The target was a WXG100 family type VII secretion target from Ornithinimicrobiaceae: MPEDVANPRKAELRRLVERAETIEQELDDVLRPARDALAAGAWVSSAARPFEEGLQEARRDLLRGAEATTTALRAEWSTTPARIPAGEPR

The starting binder was an antibody Fv: VH: QVQLVQSGAEVKKPGASVKVSCKASGYTFTRLVIHWVRQAPGQGLEWMGYIYPGSGDTKYNEKFRGKATMTSDTSASTAYMELSSLRSDDTAVYYCARPNFISSGFAYWGQGTTVTVSS VL: DIVMTQSPSTLSASVGDRVTITCKASQDIFDFLAWYQQKPGKAPKLLISDASTLQSGVPSRFSGSGSGTEFTLTISSLQPDDFATYFCQQYWDYPLTFGQGTKLEIK

Predicted starting complex, target first:
């Protein structure tokens, strides 16, 4: 009977998830001051409003993309078994 | 700065329930998991489970399934753990904790909530 | 469940000593291991993550090593603040599990 061993692919996926979570957190940290500044400036000028609306949409799109990547990697990591039969992992 | 602040100490009689709260601040509450850990007097640390506050997804250590119920309130940035049908061996300090990543060491801890169950 | 076994259970040492605490996992956990320090009446404090990564604000006299099933925490020159209980913890597979703890006492 083949022995079960720890699955190195799951360890690799965990590293990728950690990297993706780091990028998401760093992106959110950079973009949060911009969101707050835009919200505080929402009453400045009707001429500035389309520009500010465009910035808010771009911010949301970037965060949405980062979250989708992290979600996909977490799902793959979650469904990858922690242990596999001894031999070549796949 | 990340902070987890727990509710105060509780003294309960056997058979009662208790609900411990853990208020989070300094980060986006829905992005990271909150773990619960217990420490009985003079004992080591015991992982009870986690909750993902945004989705409400939970995972329990099977030892505590049916004893503990983990919930969250995203509008209050607060996680909860309810212990039911309390017994004297439920006397412990209960901690909430947050890792930096979904699968990593617990970088941030609440101050702990002492639950004492006595007749 | 992955069993984490620490040794020794109690360690007596003097200020300035080099101390080593070991943690053995019942199965391969790669480097998914953390070390914590706990003082009486306080929450645990994360010292080391991923077996060897020193956490921000933790003194450089603390170090961690190991992978697979055997891990060590080393304090290179013991300070008065270091007398505490130390726990290892694996986060490879659920349920997450802690070692029983090592109490580091003043000699």
């Amino acid at each position: 009977m083949p022995e079960d061993v720890a699955n190195p692919r799951k360890a690799e996926l965990r590293r990728l998830v950690e990297r993706a979570e780091t990028i998401e957190q760093e992106l959110d940290d950079v973009l949060r001051p911009a969101r707050d500044a835009l919200a505080a400036g929402a009453w400045v000028s009707s001429a500035a409003r389309p520009f500010e609306e465009g910035l808010q949409e771009a911010r949301r799109d970037l965060l949405r993309g980062a979250e989708a990547t992290t979600t996909a990697l977490r799902a793959e990591w979650s469904t990858t078994p922690a242990r596999i039969p001894a031999g070549e992992p796949r | 700065q990340v902070q987890l602040v727990q509710s105060g100490a509780e003294v309960k009689k056997p058979g009662a329930s208790v609900k411990v709260s853990c208020k989070a601040s300094g980060y986006t509450f829905t992005r990271l998991v909150i773990h619960w850990v217990r420490q009985a007097p003079g004992q080591g640390l015991e992982w009870m489970g986690y909750i993902y506050p945004g989705s409400g997804d939970t995972k329990y250590n099977e030892k505590f399934r049916g004893k503990a119920t983990m919930t969250s309130d995203t509008s209050a940035s607060t996680a909860y753990m309810e212990l039911s049908s309390l017994r004297s061996d439920d006397t412990a300090v209960y901690y909430c904790a947050r890792p930096n990543f979904i699968s990593s060491g617990f970088a941030y801890w609440g101050q702990g909530t002492t639950v004492t169950v006595s007749s | 469940d992955i069993v984490m076994t620490q040794s020794p259970s109690t360690l007596s040492a003097s200020v300035g000593d080099r101390v080593t605490i070991t943690c053995k996992a019942s199965q391969d956990i790669f480097d998914f291991l953390a070390w914590y320090q706990q003082k009486p009446g306080k929450a645990p404090k994360l010292l080391i993550s991923d077996a060897s990564t020193l956490q921000s604000g933790v003194p450089s006299r603390f170090s961690g090593s190991g992978s697979g099933t055997e891990f060590t925490l080393t304090i290179s020159s013991l300070q008065p603040d270091d007398f505490a209980t130390y726990f290892c913890q694996q986060y490879w597979d659920y349920p997450l599990t802690f070692g029983q703890g090592t109490k580091l006492e003043i000699k």

Residues are numbered sequentially along each chain, with binder positions marked heavy or light. All structures and binding outcomes described here were computed, and none was measured experimentally.

The site was largely helical and rich in charged residues. The light chain covered the target's A6 to R15 stretch and reached its A82 and R83. The heavy chain faced an acidic run of target residues, E18, E21, E24 and D28, along with target E67, R74 and W77. Each candidate was compared with the working design, the best so far, which was initially the starting Fv.

## Candidate 1: light W92->S

Light W92->S, in CDR-L3, was inferior by the score. The tryptophan had packed against target A6, K10, A11 and A82, a surface that serine was probably too small to cover. The variant could not be placed reliably on the target, so its contacts were unknown, and tryptophan was kept.

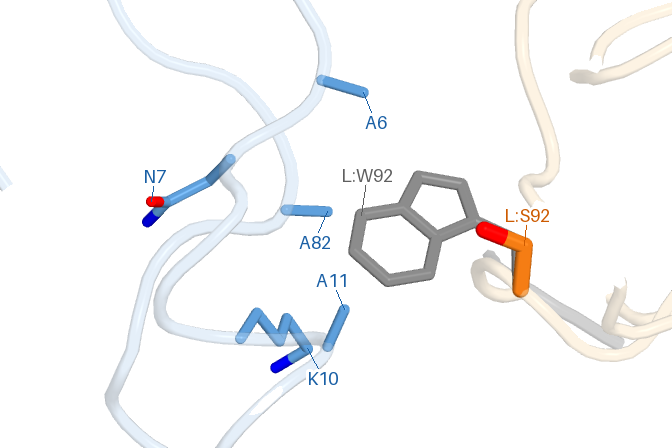
Light W92->S is shown with the old side chain in gray, the new one in orange, and target A6, N7, K10, A11 and A82 in blue. The close-ups each come from a single predicted structure, whose polar contacts are dashed; the description keeps to bonds found in a majority of the models.

## Candidate 2: heavy R31->E

The predicted effect of heavy R31->E, in CDR-H1, was negative. Arginine had formed salt bridges with target E24 and E67. No dependable structure emerged, but the charge reversal plausibly turned attraction into repulsion. Arginine stayed.

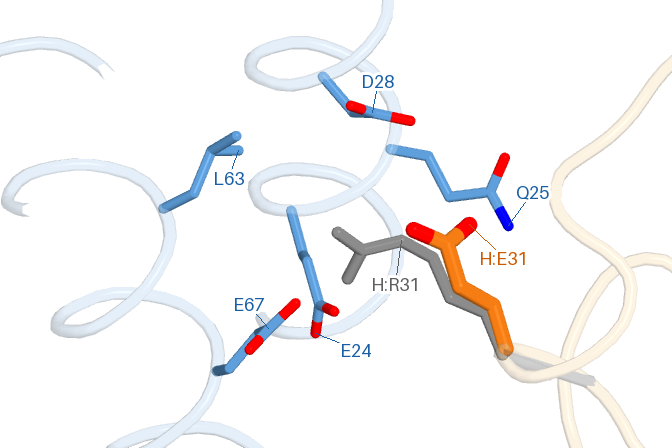
Heavy R31->E is overlaid on the earlier design's pose, beside target E24, Q25, D28, L63 and E67.

## Candidate 3: heavy F101->Q and I102->V

With heavy F101->Q and I102->V in CDR-H3, the Fv was less likely to bind, by the model. Phenylalanine had rested on target E18, E21 and T22. Isoleucine had packed against target E21 and W77, its backbone hydrogen-bonding to the former. The shorter valine may have lost some packing, but the new arrangement was uncertain and the two effects could not be separated. Neither substitution was retained.

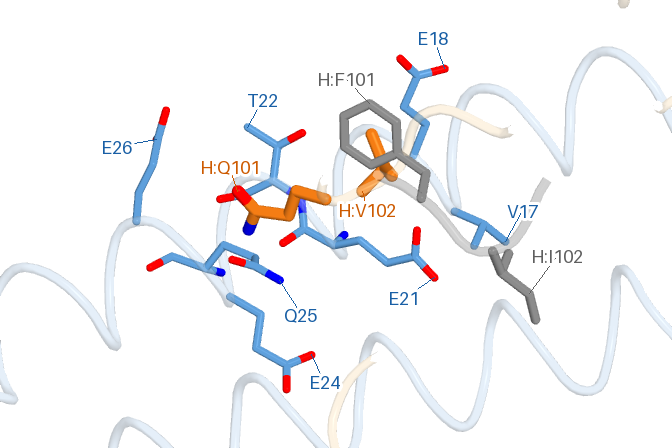
Heavy F101->Q and I102->V are laid onto the earlier pose, near target residues including V17, E18, E21 and T22.

## Candidate 4: heavy S104->R and light Y94->F

Heavy S104->R in CDR-H3, paired with light Y94->F in CDR-L3, was inferior by the score. The serine had only grazed target R14, and the tyrosine target W77. Placing one arginine near another may have caused repulsion, but these faint contacts and an unresolved new complex left the result unexplained. The pair was dropped.

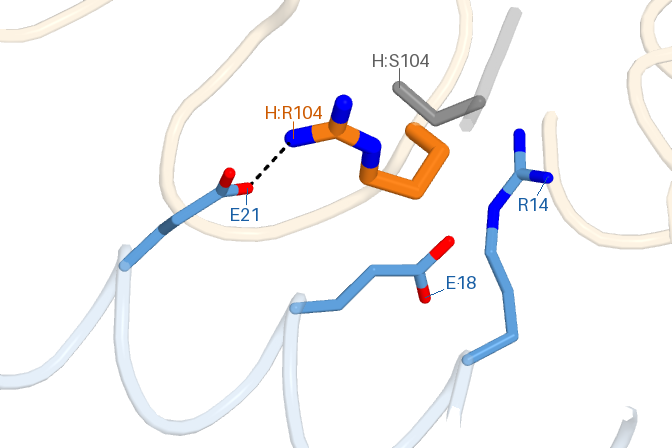
Heavy S104->R is shown with target R14, E18 and E21.

## Candidate 5: light D93->I

Light D93->I, in CDR-L3, had a negative predicted effect. Aspartate had lain against target A82. A hydrophobic side chain might seem a suitable partner for alanine, so the old contact did not explain the loss, and the new ones could not be assigned. Aspartate remained.

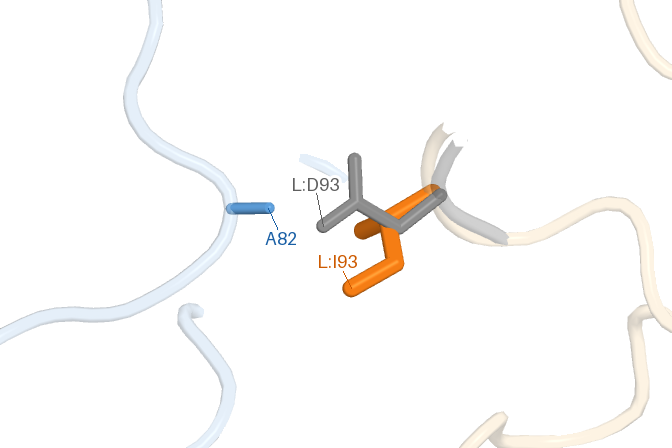
Light D93->I appears beside target A82.

## Candidate 6: light F32->R

Light F32->R, in CDR-L1, made binding less likely, by the model. The ring had packed against target A11, R14 and R15. Aromatic rings can lie along arginine side chains, whereas an added positive charge was probably repelled there. The variant's position was uncertain, and the working design was unchanged.

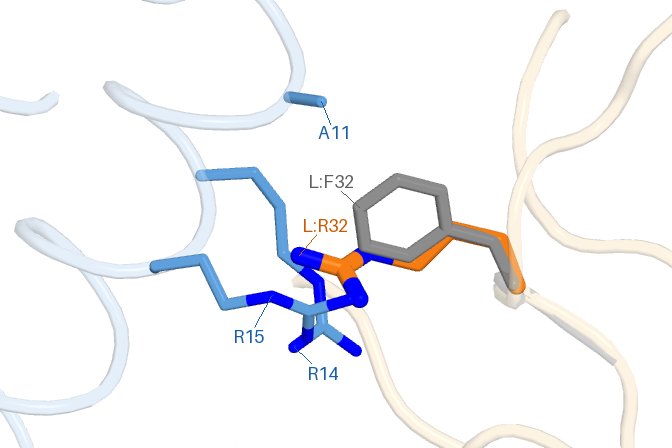
Light F32->R is superimposed on the earlier pose, with target A11, R14 and R15.

## Candidate 7: heavy F101->G and S104->G

The combination of heavy F101->G and S104->G was inferior by the score. It removed the ring that had met target E18, E21 and T22, and the serine that had brushed target R14. Glycines may also have made CDR-H3 too flexible, although no trustworthy pose was available to support this. Both were set aside.

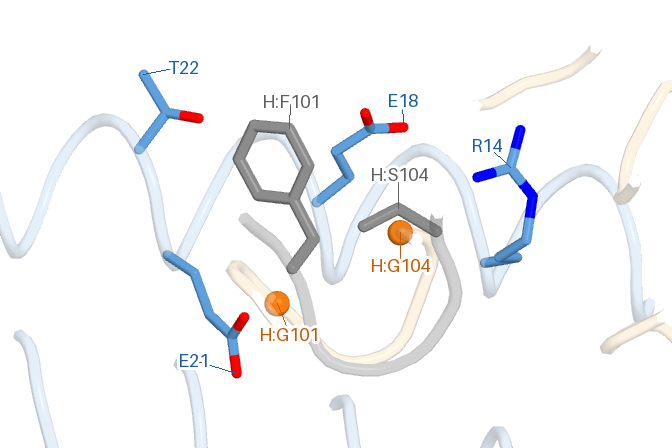
Heavy F101->G and S104->G are shown with target R14, E18, E21 and T22.

## Candidate 8: heavy S104->K and light D93->I

For heavy S104->K with light D93->I, the predicted effect was negative. The original residues had sat by target R14 and A82, respectively, and their replacements could not be located with confidence. Because light D93->I had already been unfavorable alone, the result could not be blamed on lysine. Neither was carried forward.

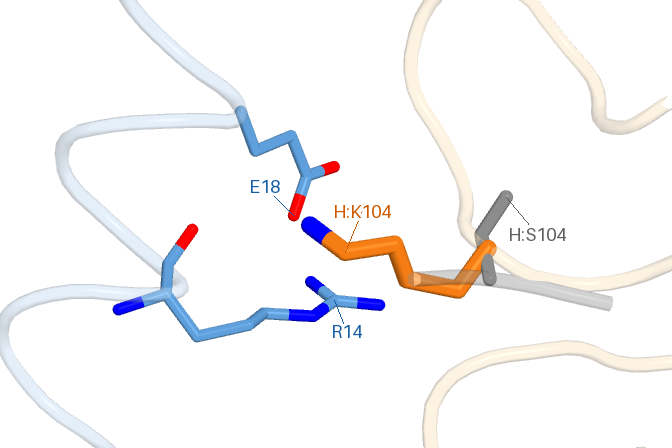
Heavy S104->K is overlaid on the earlier pose, near target R14 and E18.

## Candidate 9: heavy R31->T and S103->Y

An Fv carrying heavy R31->T and S103->Y was less likely to bind, by the model. Threonine could not reproduce the salt bridges to target E24 and E67. The serine, in CDR-H3, had touched target W77 and made a backbone hydrogen bond to target R14, and tyrosine may have crowded that space. With no reliable complex, either explanation remained possible. Both substitutions were rejected.

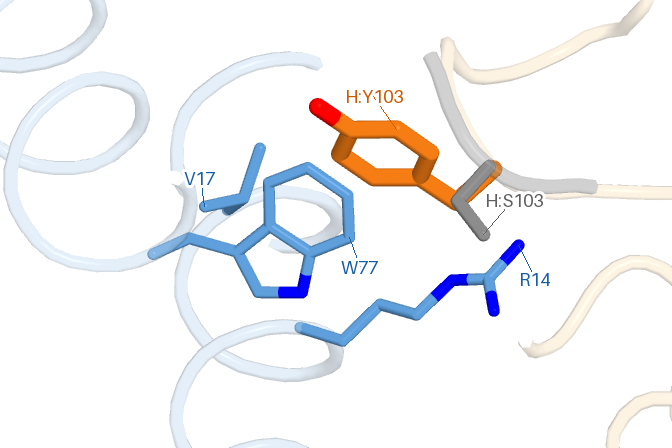
Heavy S103->Y is shown among target R14, V17 and W77.

## Candidate 10: light F30->Y

Light F30->Y, in CDR-L1, was inferior by the score. Phenylalanine had nestled against target A6, N7, P8 and A11. The added hydroxyl may have been poorly accommodated on this largely nonpolar patch, though the variant's geometry was unresolved. The starting Fv remained the working design.

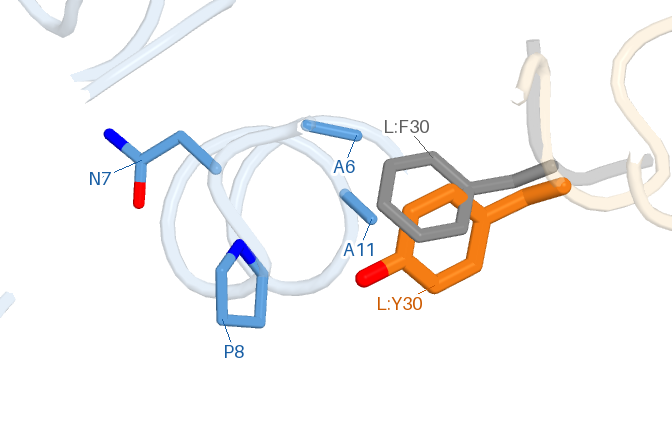
Light F30->Y appears with target A6, N7, P8 and A11.

## Candidate 11: heavy V33->Y and F101->N

Heavy V33->Y in CDR-H1, together with heavy F101->N, was far superior by the score. Valine had made no consistent contact, whereas tyrosine reached target R74. Asparagine kept the packing against target E18 and E21 but gave up target T22. Nearby, heavy R31 gained contact with target D28, heavy L32 met target Q25, and heavy N100 formed a backbone hydrogen bond to that glutamine.

The longer tyrosine may have filled a gap while the compact amide suited the acidic surface, but neither was tested alone. Both entered the working design.

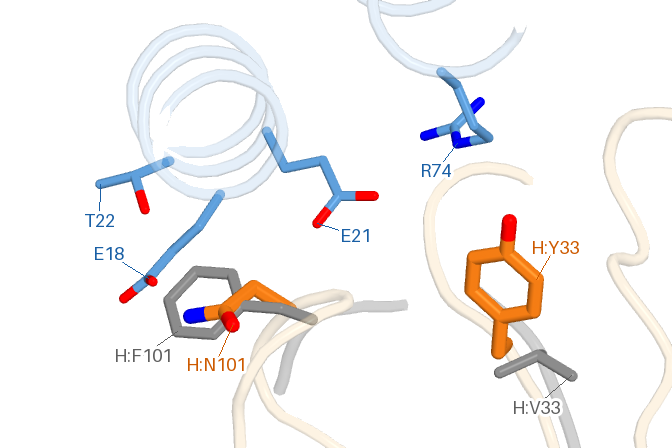
Heavy V33->Y and F101->N are shown with target E18, E21, T22 and R74.

## Candidate 12: heavy L32->Y

The predicted effect of heavy L32->Y, in CDR-H1, was positive. Both side chains packed against target Q25, and the gains appeared in their neighbors: heavy R31 made a backbone hydrogen bond to target Q25, and heavy Y33 hydrogen-bonded to target E21. The ring may therefore have helped to position the loop. It was retained.

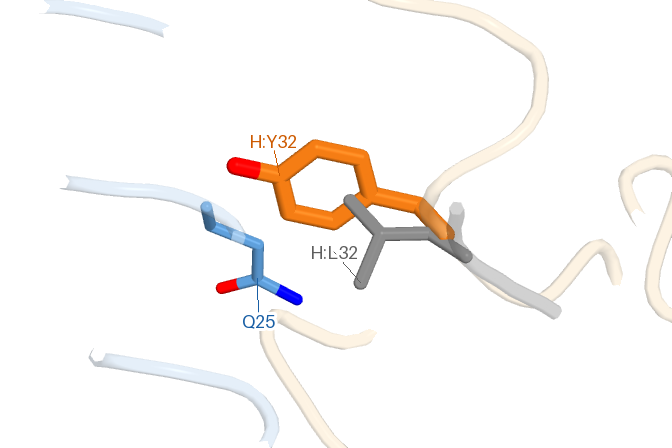
Heavy L32->Y appears beside target Q25.

## Candidate 13: light L96->Y

Light L96->Y, in CDR-L3, made the Fv more likely to bind, by the model. Leucine had lacked a lasting contact, while tyrosine hydrogen-bonded to target R14. Its greater reach and polar tip probably accounted for the gain, and it joined the working design.

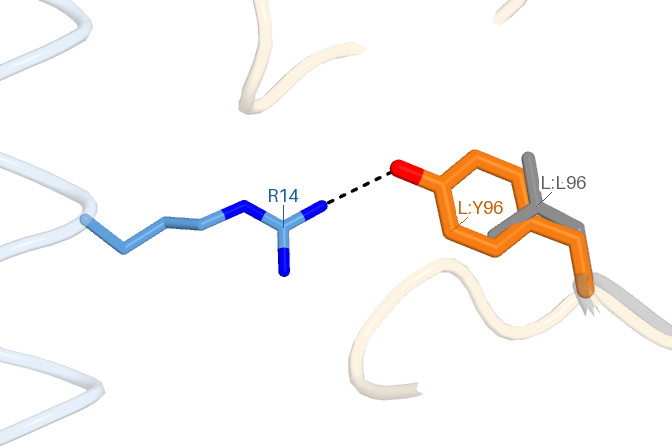
Light L96->Y is shown with target R14.

## Candidate 14: heavy T28->V and S103->D

Heavy T28->V in CDR-H1, combined with heavy S103->D, had a strongly negative predicted effect. In the working design, threonine had hydrogen-bonded to target D28 and R32. Valine, similar in size but without a hydroxyl, held no stable contact. Serine had bonded to the backbone of target R14 and packed against target E18. Aspartate instead bonded to target R14 through its own backbone and lay against that residue and target W77.

Heavy I102 gained contact with target R74, but heavy R31 lost its packing against target E24 and D28 and its bond to target Q25. This suggested a loosened CDR-H1, although neither substitution was isolated. Both were discarded.

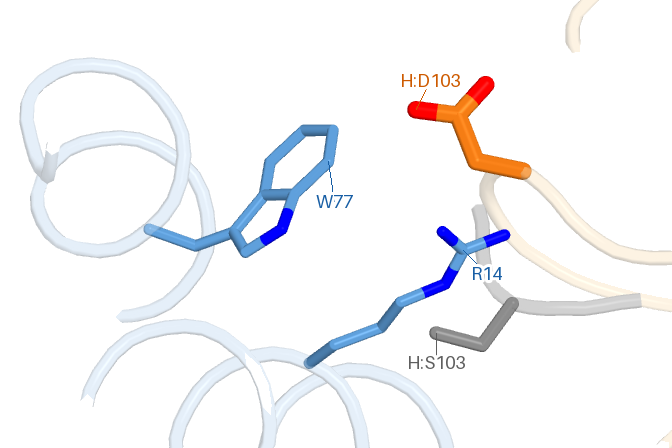
Heavy S103->D is shown with target R14 and W77, the old binder laid onto the new pose.

## Candidate 15: heavy N101->G

Heavy N101->G was far inferior by the score. Asparagine had packed against target E18 and E21, whereas glycine scarcely reached the latter. Heavy Y33 lost its hydrogen bond to target E21. Heavy R31 lost its bond to target Q25 and its packing against target D28, while gaining packing against target E67. The asparagine thus seemed to support the neighboring loop as well as its own contacts, and it was kept.

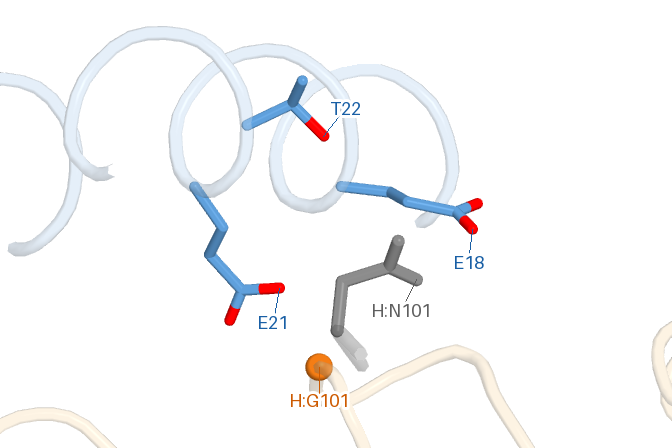
Heavy N101->G appears with target E18, E21 and T22.

## The final design

Candidate 13 was the best overall, carrying heavy L32->Y, V33->Y and F101->N and light L96->Y: VH: QVQLVQSGAEVKKPGASVKVSCKASGYTFTRYYIHWVRQAPGQGLEWMGYIYPGSGDTKYNEKFRGKATMTSDTSASTAYMELSSLRSDDTAVYYCARPNNISSGFAYWGQGTTVTVSS VL: DIVMTQSPSTLSASVGDRVTITCKASQDIFDFLAWYQQKPGKAPKLLISDASTLQSGVPSRFSGSGSGTEFTLTISSLQPDDFATYFCQQYWDYPYTFGQGTKLEIK

It was far superior to the starting Fv by the score, and its interface was predicted with confidence.

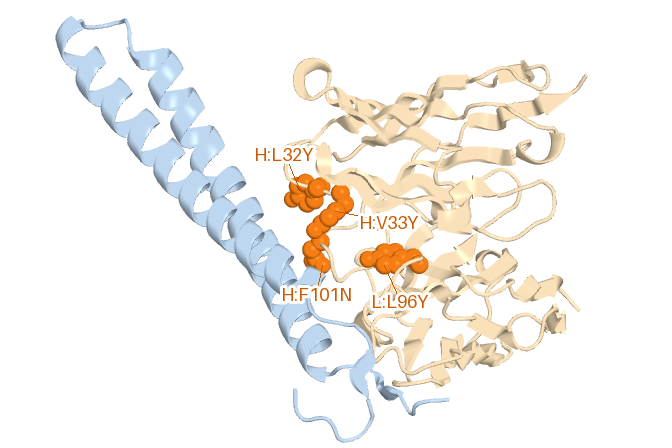
The whole final complex is shown with the target in pale blue, the binder in pale orange, and side chains that differ from the start as orange spheres.

## What the predictions favored

On the heavy chain, the predictions favored polar partners for the target's acidic surface. Heavy R31 formed salt bridges with target E24, D28 and E67, and heavy T28 hydrogen-bonded to target D28 and R32. Heavy Y32 covered target Q25, while heavy Y33 bonded to target E21 and R74. In CDR-H3, the preferred combination was a compact amide at heavy 101, isoleucine at heavy 102 against target V17, E21 and W77, and small serines at heavy 103 and 104, although the last three positions were varied only in pairs of substitutions.

On the light chain, the model favored aromatic packing by F30, F32 and W92 over the target's A6 to R15 stretch, and a tyrosine at light 96 able to reach target R14. The substitutions to avoid, by these predictions, were an acid at heavy 31, glycine at heavy 101, an added hydroxyl at light 30, arginine at light 32, a small side chain at light 92 and isoleucine at light 93.